How does a small protein hold on to a surface that mixes greasy side chains with charged groups and exposed backbone? The first favor burial, while the others need partners to replace the water they lose. Such a site is found on our target, a CBS domain-containing protein from a Gammaproteobacteria bacterium.

Here is the target: MNAETTHTVSDIMQREVHSVDDDWTLDELARFLTDHQISGAPVTSVDGRLVGVVSLTDIVRHDSNTEGEAEQADTHEYYLHGLEMQMNPEDAETFHLDPGLSTRVRDVMTPMVFEVDENTSVEDAADTMVKGHIHRLLVTRNGRIAGIVTALDMVRALRDRLGNDTRAAASWR

And here is the starting minibinder, 71 residues forming two helices joined by a loop: SRRLRRLRSRLSLLEYILDALEQPDFDMLGADGPEEQAEAARELIELFRRAIASTRRRIARVEAEERRAAS

Here is the predicted structure of the unmutated complex.
């Protein structure tokens, strides 16, 4: 009856997105994240294109190289173990990023982004979240951020399809 | 020295962030409820505490090295 196929991520996404510029310093990044009380944000280039994501943990991570960093969460754990296990001055020098002067968001961000087009169905977006083991997706239109959709947004959308509209708000509390 | 100034700037940045993380209303990305929020916050706070401790130890070592080099 209700083909209801119909919902796309643009119908349920959060449109207000706090993004950061890839050319900001780490001081600017830290102040932005703490002022907004969030642990991370999408990163855009000067022309507004989505180029990565960045978090408070990236501020701690030492730069292991210009490009490759890494590959994984193991980089975070190695980074912490390196601090605790390698306390000689030479290792400290390689760990040290200049947080206020030369290190920029683009130097510490993760350039791989999980995103979907705004016309992607809710079902396909949920599949992407499951297959990618992620809890939120960036939503784009022509490479620019249009919104964010989360697992909770998916649950809300499912709840609405299942119908009990008179109890919906009370039950999900 | 330039080395000490850099380390002290890093320490100040890390302490600024830790102070914000310890506020009760800091929103952790990806946390879907109070239990998950608390766990994510605990892990991140621990990360910053370790980085602060390491940075303080390096400051102390560099200070000692510079005292020796000056004598």

All structures and outcomes here are computed, so take them as plausible predictions that no experiment has checked.

At the outset, the binder's first helix lies against target Ala30 and Thr34, its loop follows target Gln37 to Gly40, and its second helix covers target Leu56 and Val60. Every mutation is in the binder, and each mutant is built on and compared with the current lead.

We begin with p.Arg5Ser, p.Ser9His and p.Ser54Lys, and predicted affinity rises. None of the original residues has a steady partner, nor does Ser5. But His9, in the first helix, hydrogen-bonds to target Asp27 and rests against target Leu101, while Lys54, in the second, grazes target Ala92. Histidine plausibly contributes, though the mutations arrive together. This mutant becomes the current lead.

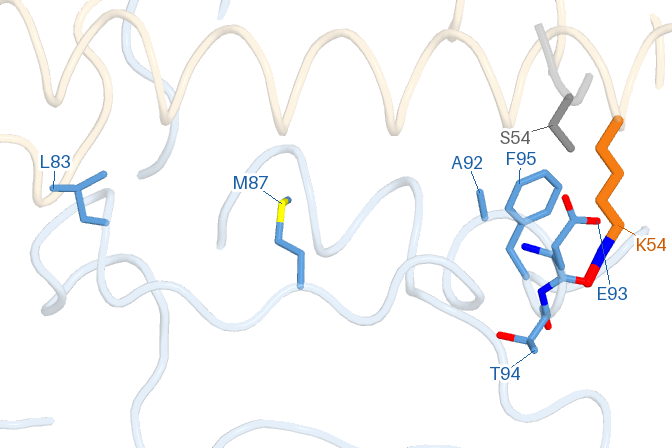
Here is p.Ser54Lys, with the old side chain gray, the new one orange, and target residues including Ala92 and Glu93 blue. Throughout, dashed lines are the polar contacts of just the one model drawn; the text counts only contacts that most of the models share.

With p.Tyr16Arg, p.Leu29Gln and p.Lys54Arg, the mutant badly underperforms in silico. In the lead, binder Tyr16 lies against target Arg31 and hydrogen-bonds to target Thr34, while binder Leu29 nestles against target Ser39, Gly40 and Tyr78. More polar replacements may spoil that packing, but the model cannot place this mutant reliably.

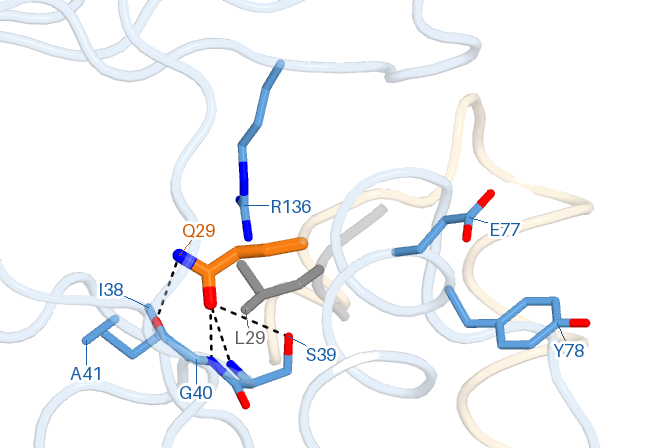
Mutation p.Leu29Gln is shown with target Ser39, Gly40 and Tyr78.

On its own, p.His9Arg weakens the modelled interaction. Arginine turns the hydrogen bond to target Asp27 into a salt bridge and still touches target Leu101. However, the binder shifts: its Leu13 trades target Asp27 for Ala30, and its Leu29 trades packing against target Ser39 for Arg136. Perhaps the longer side chain pairs charges at the expense of overall fit.

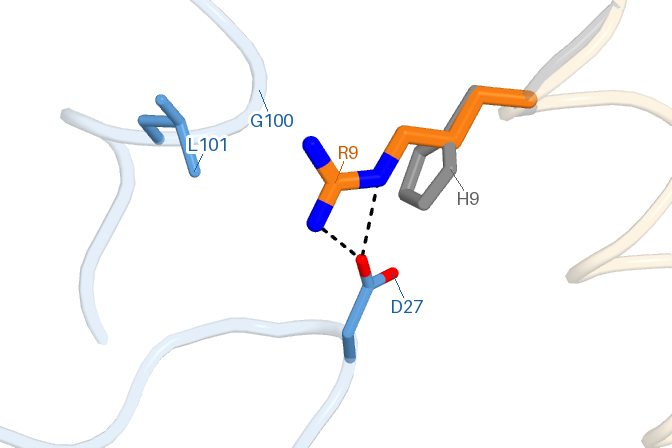
Mutation p.His9Arg appears beside target Asp27 and Leu101, with the old binder overlaid on the new pose.

Next, p.Arg6Gln leaves predicted affinity about the same. This first-helix position merely brushes the target, at Asp98 before and Pro99 after, so little seems at stake. The lead keeps arginine.

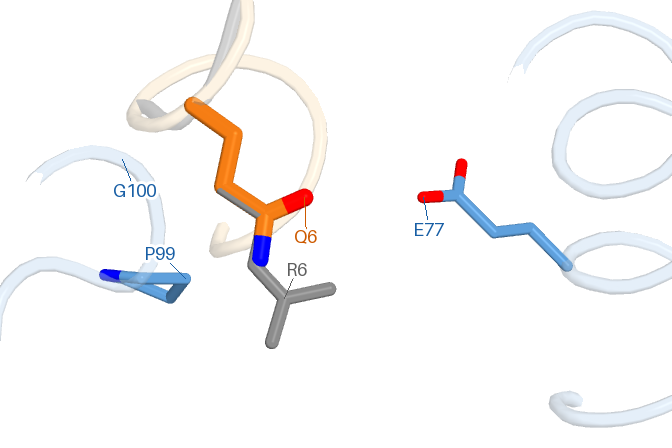
Target Pro99 and Gly100 accompany p.Arg6Gln, with the old binder overlaid on the new pose.

Combining p.Leu14Arg, p.Glu43Leu and p.Leu47Ala makes binding far less likely, by the model. Binder Leu47 normally covers target Val60, while binder Leu14 and Glu43 skim target Val60 and Met85, respectively. Removing nonpolar cover and adding charge nearby could both be costly, though no dependable complex emerges to show it.

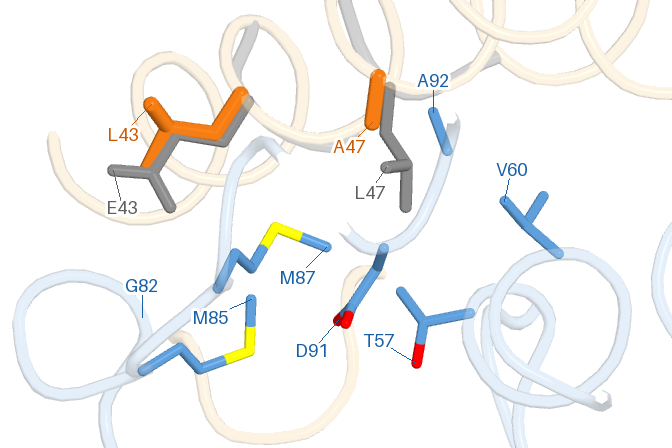
Mutations p.Leu47Ala and p.Glu43Leu are overlaid on the earlier pose, near target Thr57, Val60 and Met85.

For p.Leu13His, p.Leu44Ala and p.Arg58Val, predicted affinity falls sharply. In the lead, Leu13 meets target Asp27, Leu44 meets target Leu56, and Arg58 has no lasting partner. The mutant's placement is uncertain, so lost leucine packing is only a reasonable guess.

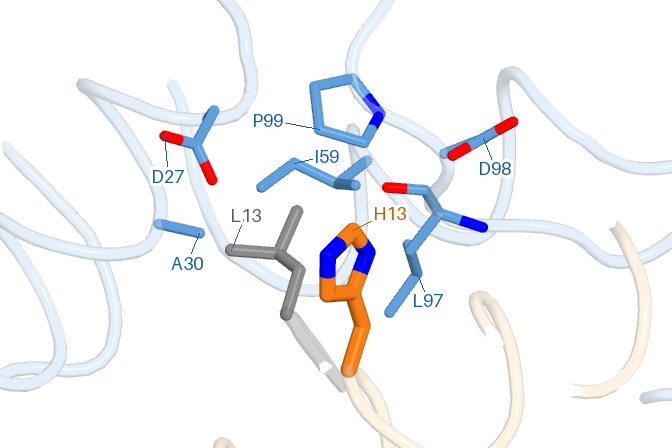
Mutation p.Leu13His is drawn among target Asp27, Ala30 and Ile59.

In the loop, p.Ala31Pro is expected to hurt. Alanine has no steady contact, and proline only just reaches target His135. The binder moves, its Leu29 gaining target Arg136 and its Leu13 losing target Asp27. Proline's ring restricts the backbone, which may impose an awkward shape here.

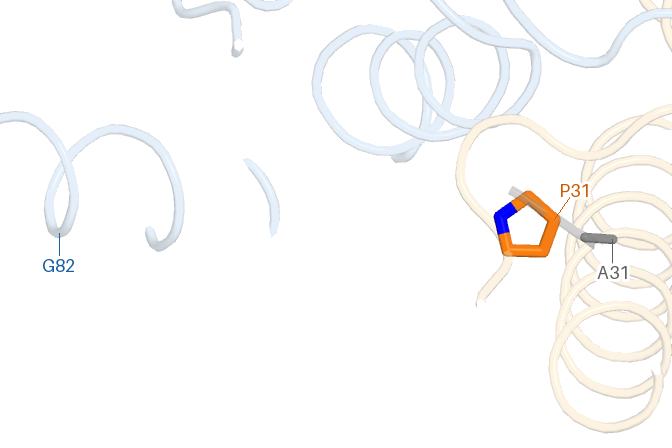
Mutation p.Ala31Pro is shown with target Gly82.

Now take p.Arg10Met, p.Ala20Gln and p.Leu29Phe: the modelled interaction gets much weaker. Binder Arg10 only grazes target Ile59 and Val60, but binder Ala20 sits against target Thr34, and binder Leu29 against target Gly40 and Tyr78. Larger side chains may crowd those spots, although the model settles on no trustworthy arrangement.

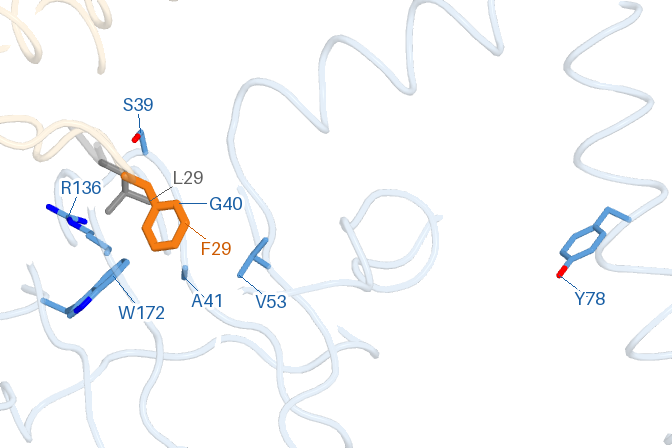
Target Ser39, Gly40, Tyr78 and Arg136 are drawn around p.Leu29Phe.

In the second helix, p.Ala51His underperforms in silico. Where alanine hardly reaches target Val60, histidine presses against it and hydrogen-bonds to target Asp63. Yet the binder shifts, and its Leu29 stops packing against target Ser39 and Gly40. The local gain apparently costs more in the loop.

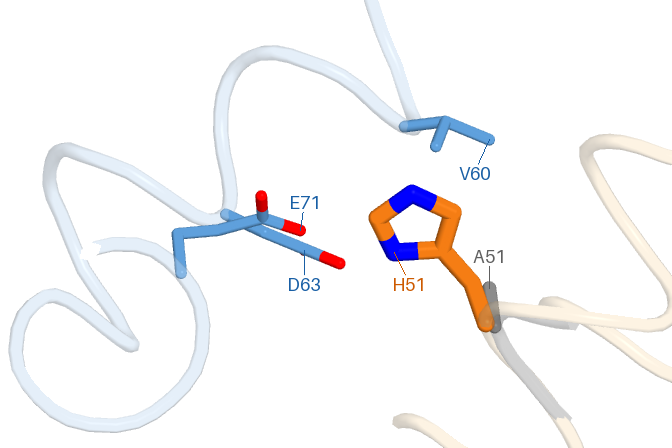
Mutation p.Ala51His appears with target Val60 and Asp63, the old binder overlaid on the new pose.

Together, p.Asp32Thr, p.Glu36Tyr and p.Ala51Trp are expected to hurt greatly. Beforehand, binder Asp32 has no stable contact, and binder Glu36 and Ala51 lightly touch target Leu83 and Val60, respectively. Trouble with bulk at position 51 would fit the histidine result, but without a credible complex the cause stays open.

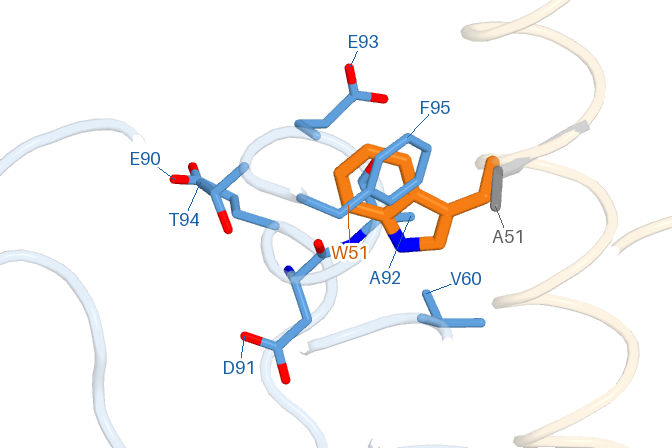
Mutation p.Ala51Trp is overlaid on the earlier pose, near target Val60, Ala92 and Phe95.

With p.Gln23Arg, p.Asp25Pro and p.Asp27Thr, the modelled interaction gets much stronger. Binder position 23 still only brushes target Gln37, and position 27 keeps its backbone pairing with target Gln37 and Ser39. Position 25 goes from a glancing contact to a backbone hydrogen bond with target Gln37. Proline may preorganize the loop, and shedding negative charge may help, but we cannot apportion credit. All three enter the current lead.

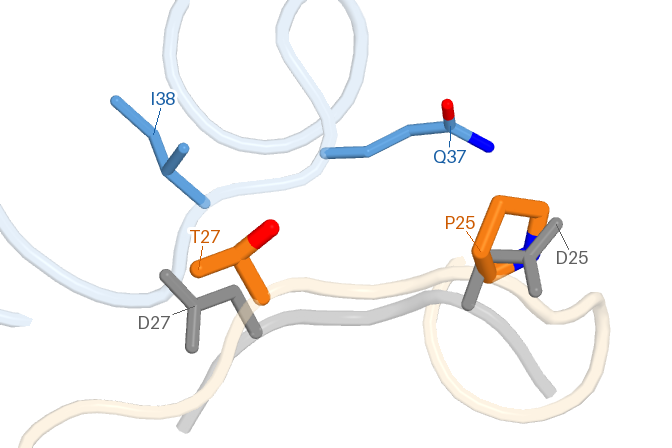
Mutations p.Asp27Thr and p.Asp25Pro are shown beside target Gln37 and Ile38.

The mutant carrying p.Leu13Trp, p.Thr27Asn and p.Phe48Ala is far less likely to bind, by the model. In the lead, Leu13 touches target Asp27, Thr27 pairs with the target backbone, and Phe48 covers target Leu56 and Val60. Losing that ring could expose the hydrophobic patch, though no reliable structure separates the effects.

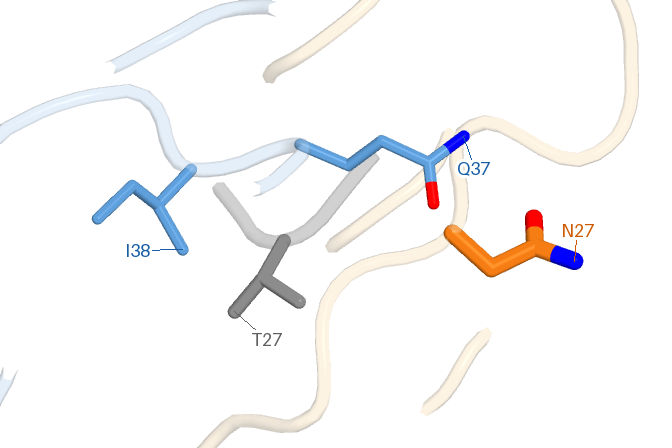
Mutation p.Thr27Asn is overlaid on the earlier pose, next to target Gln37 and Ile38.

Back in the loop, p.Pro24His outperforms the lead in silico. Proline has no steady partner, whereas histidine lies against target Gln37, and binder Leu13 picks up target Leu26. The added contact, or a freer backbone, may seat the binder better. We carry this forward as the current lead.

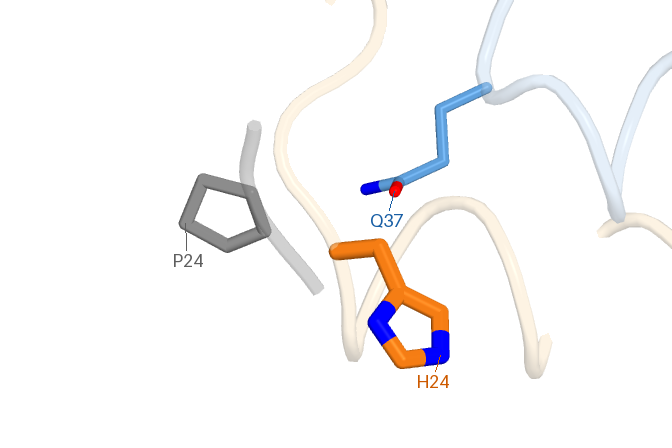
Mutation p.Pro24His is drawn with target Gln37.

Add p.Leu7Met, p.Leu29Lys and p.Leu44Asp, and predicted affinity falls steeply. Position 7 has no steady contact either way. Lys29 abandons target Ser39, Gly40, Glu77 and Tyr78 for the backbone of target Glu16, while Asp44 keeps target Leu56 but loses Met87. The binder shifts, and its Pro25 loses the bond to target Gln37. Charges probably substitute poorly for these packed leucines.

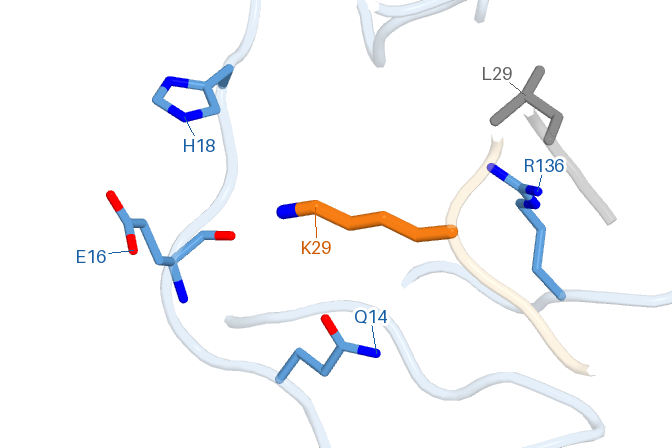
Mutation p.Leu29Lys appears with target Glu16 and Arg136, the old binder overlaid on the new pose.

With p.Phe26Val alone, the modelled interaction weakens. Phenylalanine spans target Thr34, Gln37, Ile38 and Leu56; valine gains target Ser39 but reaches neither Thr34 nor Leu56. As the binder moves, its Tyr16 and Pro25 lose their hydrogen bonds, and new ones elsewhere evidently fail to compensate. The ring's reach seems to hold the loop in register.

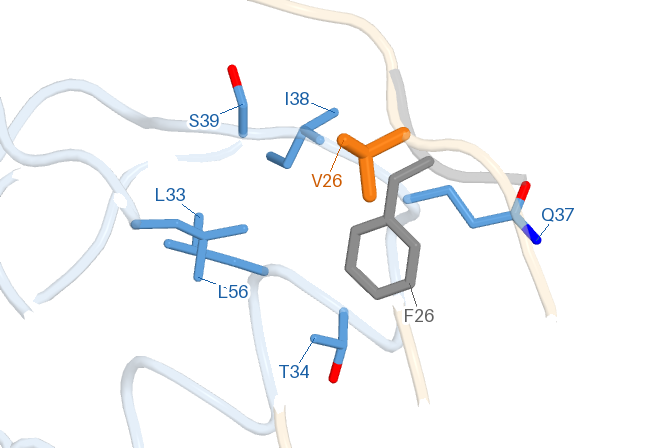
Mutation p.Phe26Val is shown among target Thr34, Gln37, Ile38 and Leu56.

The combination p.Pro25Leu, p.Phe26Trp and p.Leu29Phe underperforms by a wide margin in silico. Leu25 loses the backbone bond to target Gln37. Trp26 adds target Leu33 and Ser39, Phe29 exchanges target Glu77 for Arg136, and binder Glu36 loses its bond to target His81. Larger rings may fit poorly, or the loop may miss its proline; the contacts do not settle which.

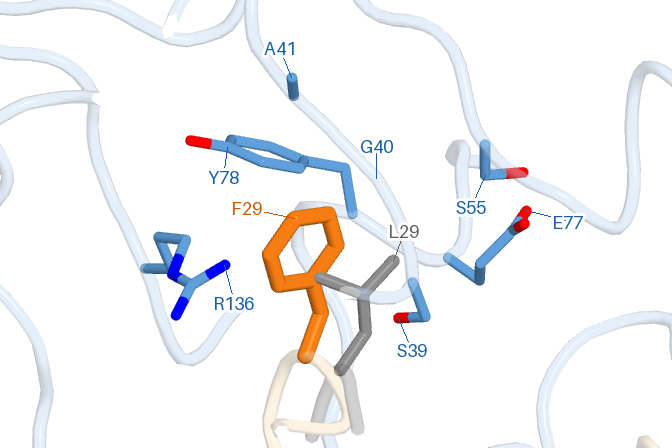
Mutation p.Leu29Phe is drawn with target Gly40, Glu77, Tyr78 and Arg136.

Introducing p.Arg3Tyr, p.Ile17Tyr and p.Phe48Tyr sends predicted affinity far down. Binder Arg3 has no regular partner, but Ile17 fits against target Ala30, Leu56 and Ile59, and Phe48 against target Leu56 and Val60. Extra bulk and hydroxyl groups may suit that greasy surface poorly, though the model finds no convincing placement.

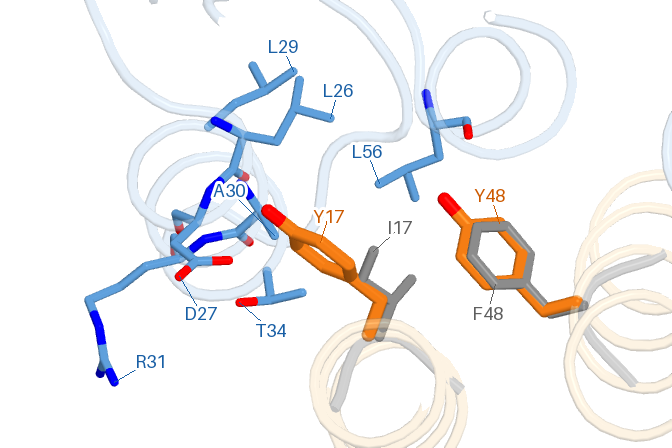
Mutations p.Ile17Tyr and p.Phe48Tyr are overlaid on the earlier pose, near target Ala30 and Leu56.

The best design overall therefore carries p.Arg5Ser, p.Ser9His, p.Gln23Arg, p.Pro24His, p.Asp25Pro, p.Asp27Thr and p.Ser54Lys. Its interface is confidently modelled, and its predicted affinity is far above that of the start.

Here is its sequence: SRRLSRLRHRLSLLEYILDALERHPFTMLGADGPEEQAEAARELIELFRRAIAKTRRRIARVEAEERRAAS

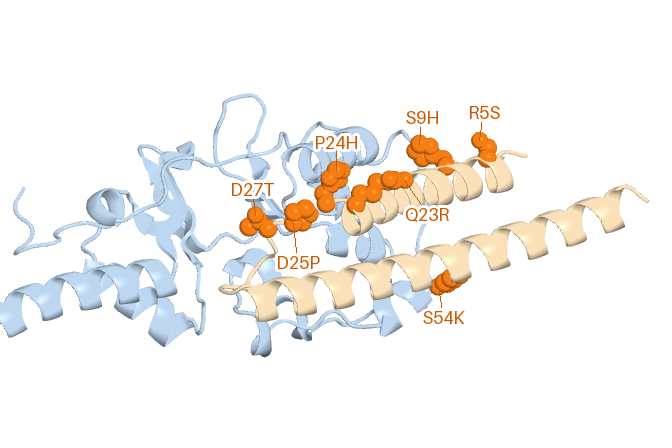
The whole final complex shows the target in pale blue and the binder in pale orange, with side chains that differ from the start as orange spheres.

So what does this target want? The predictions favor nonpolar cover for target Leu56, Ile59 and Val60, supplied by binder Ile17, Leu44, Leu47 and Phe48. Along the first helix, they favor keeping Leu13, Tyr16 and a small Ala20, and they prefer histidine to arginine at position 9, facing target Asp27.

They also favor a loop whose backbone pairs with target Gln37 and Ser39, carrying His24, Pro25 and Thr27, with phenylalanine at 26 and leucine at 29 for packing. The preferences at positions 9, 24, 26, 31 and 51 have support from single mutations; the rest are inferred from combinations.

What they disfavor is shrinking or charging the hydrophobic residues, proline at 31, and extra bulk at 29 or 51. Above all, in the model, a new salt bridge or hydrogen bond seems a poor bargain when it disturbs the packing of the loop.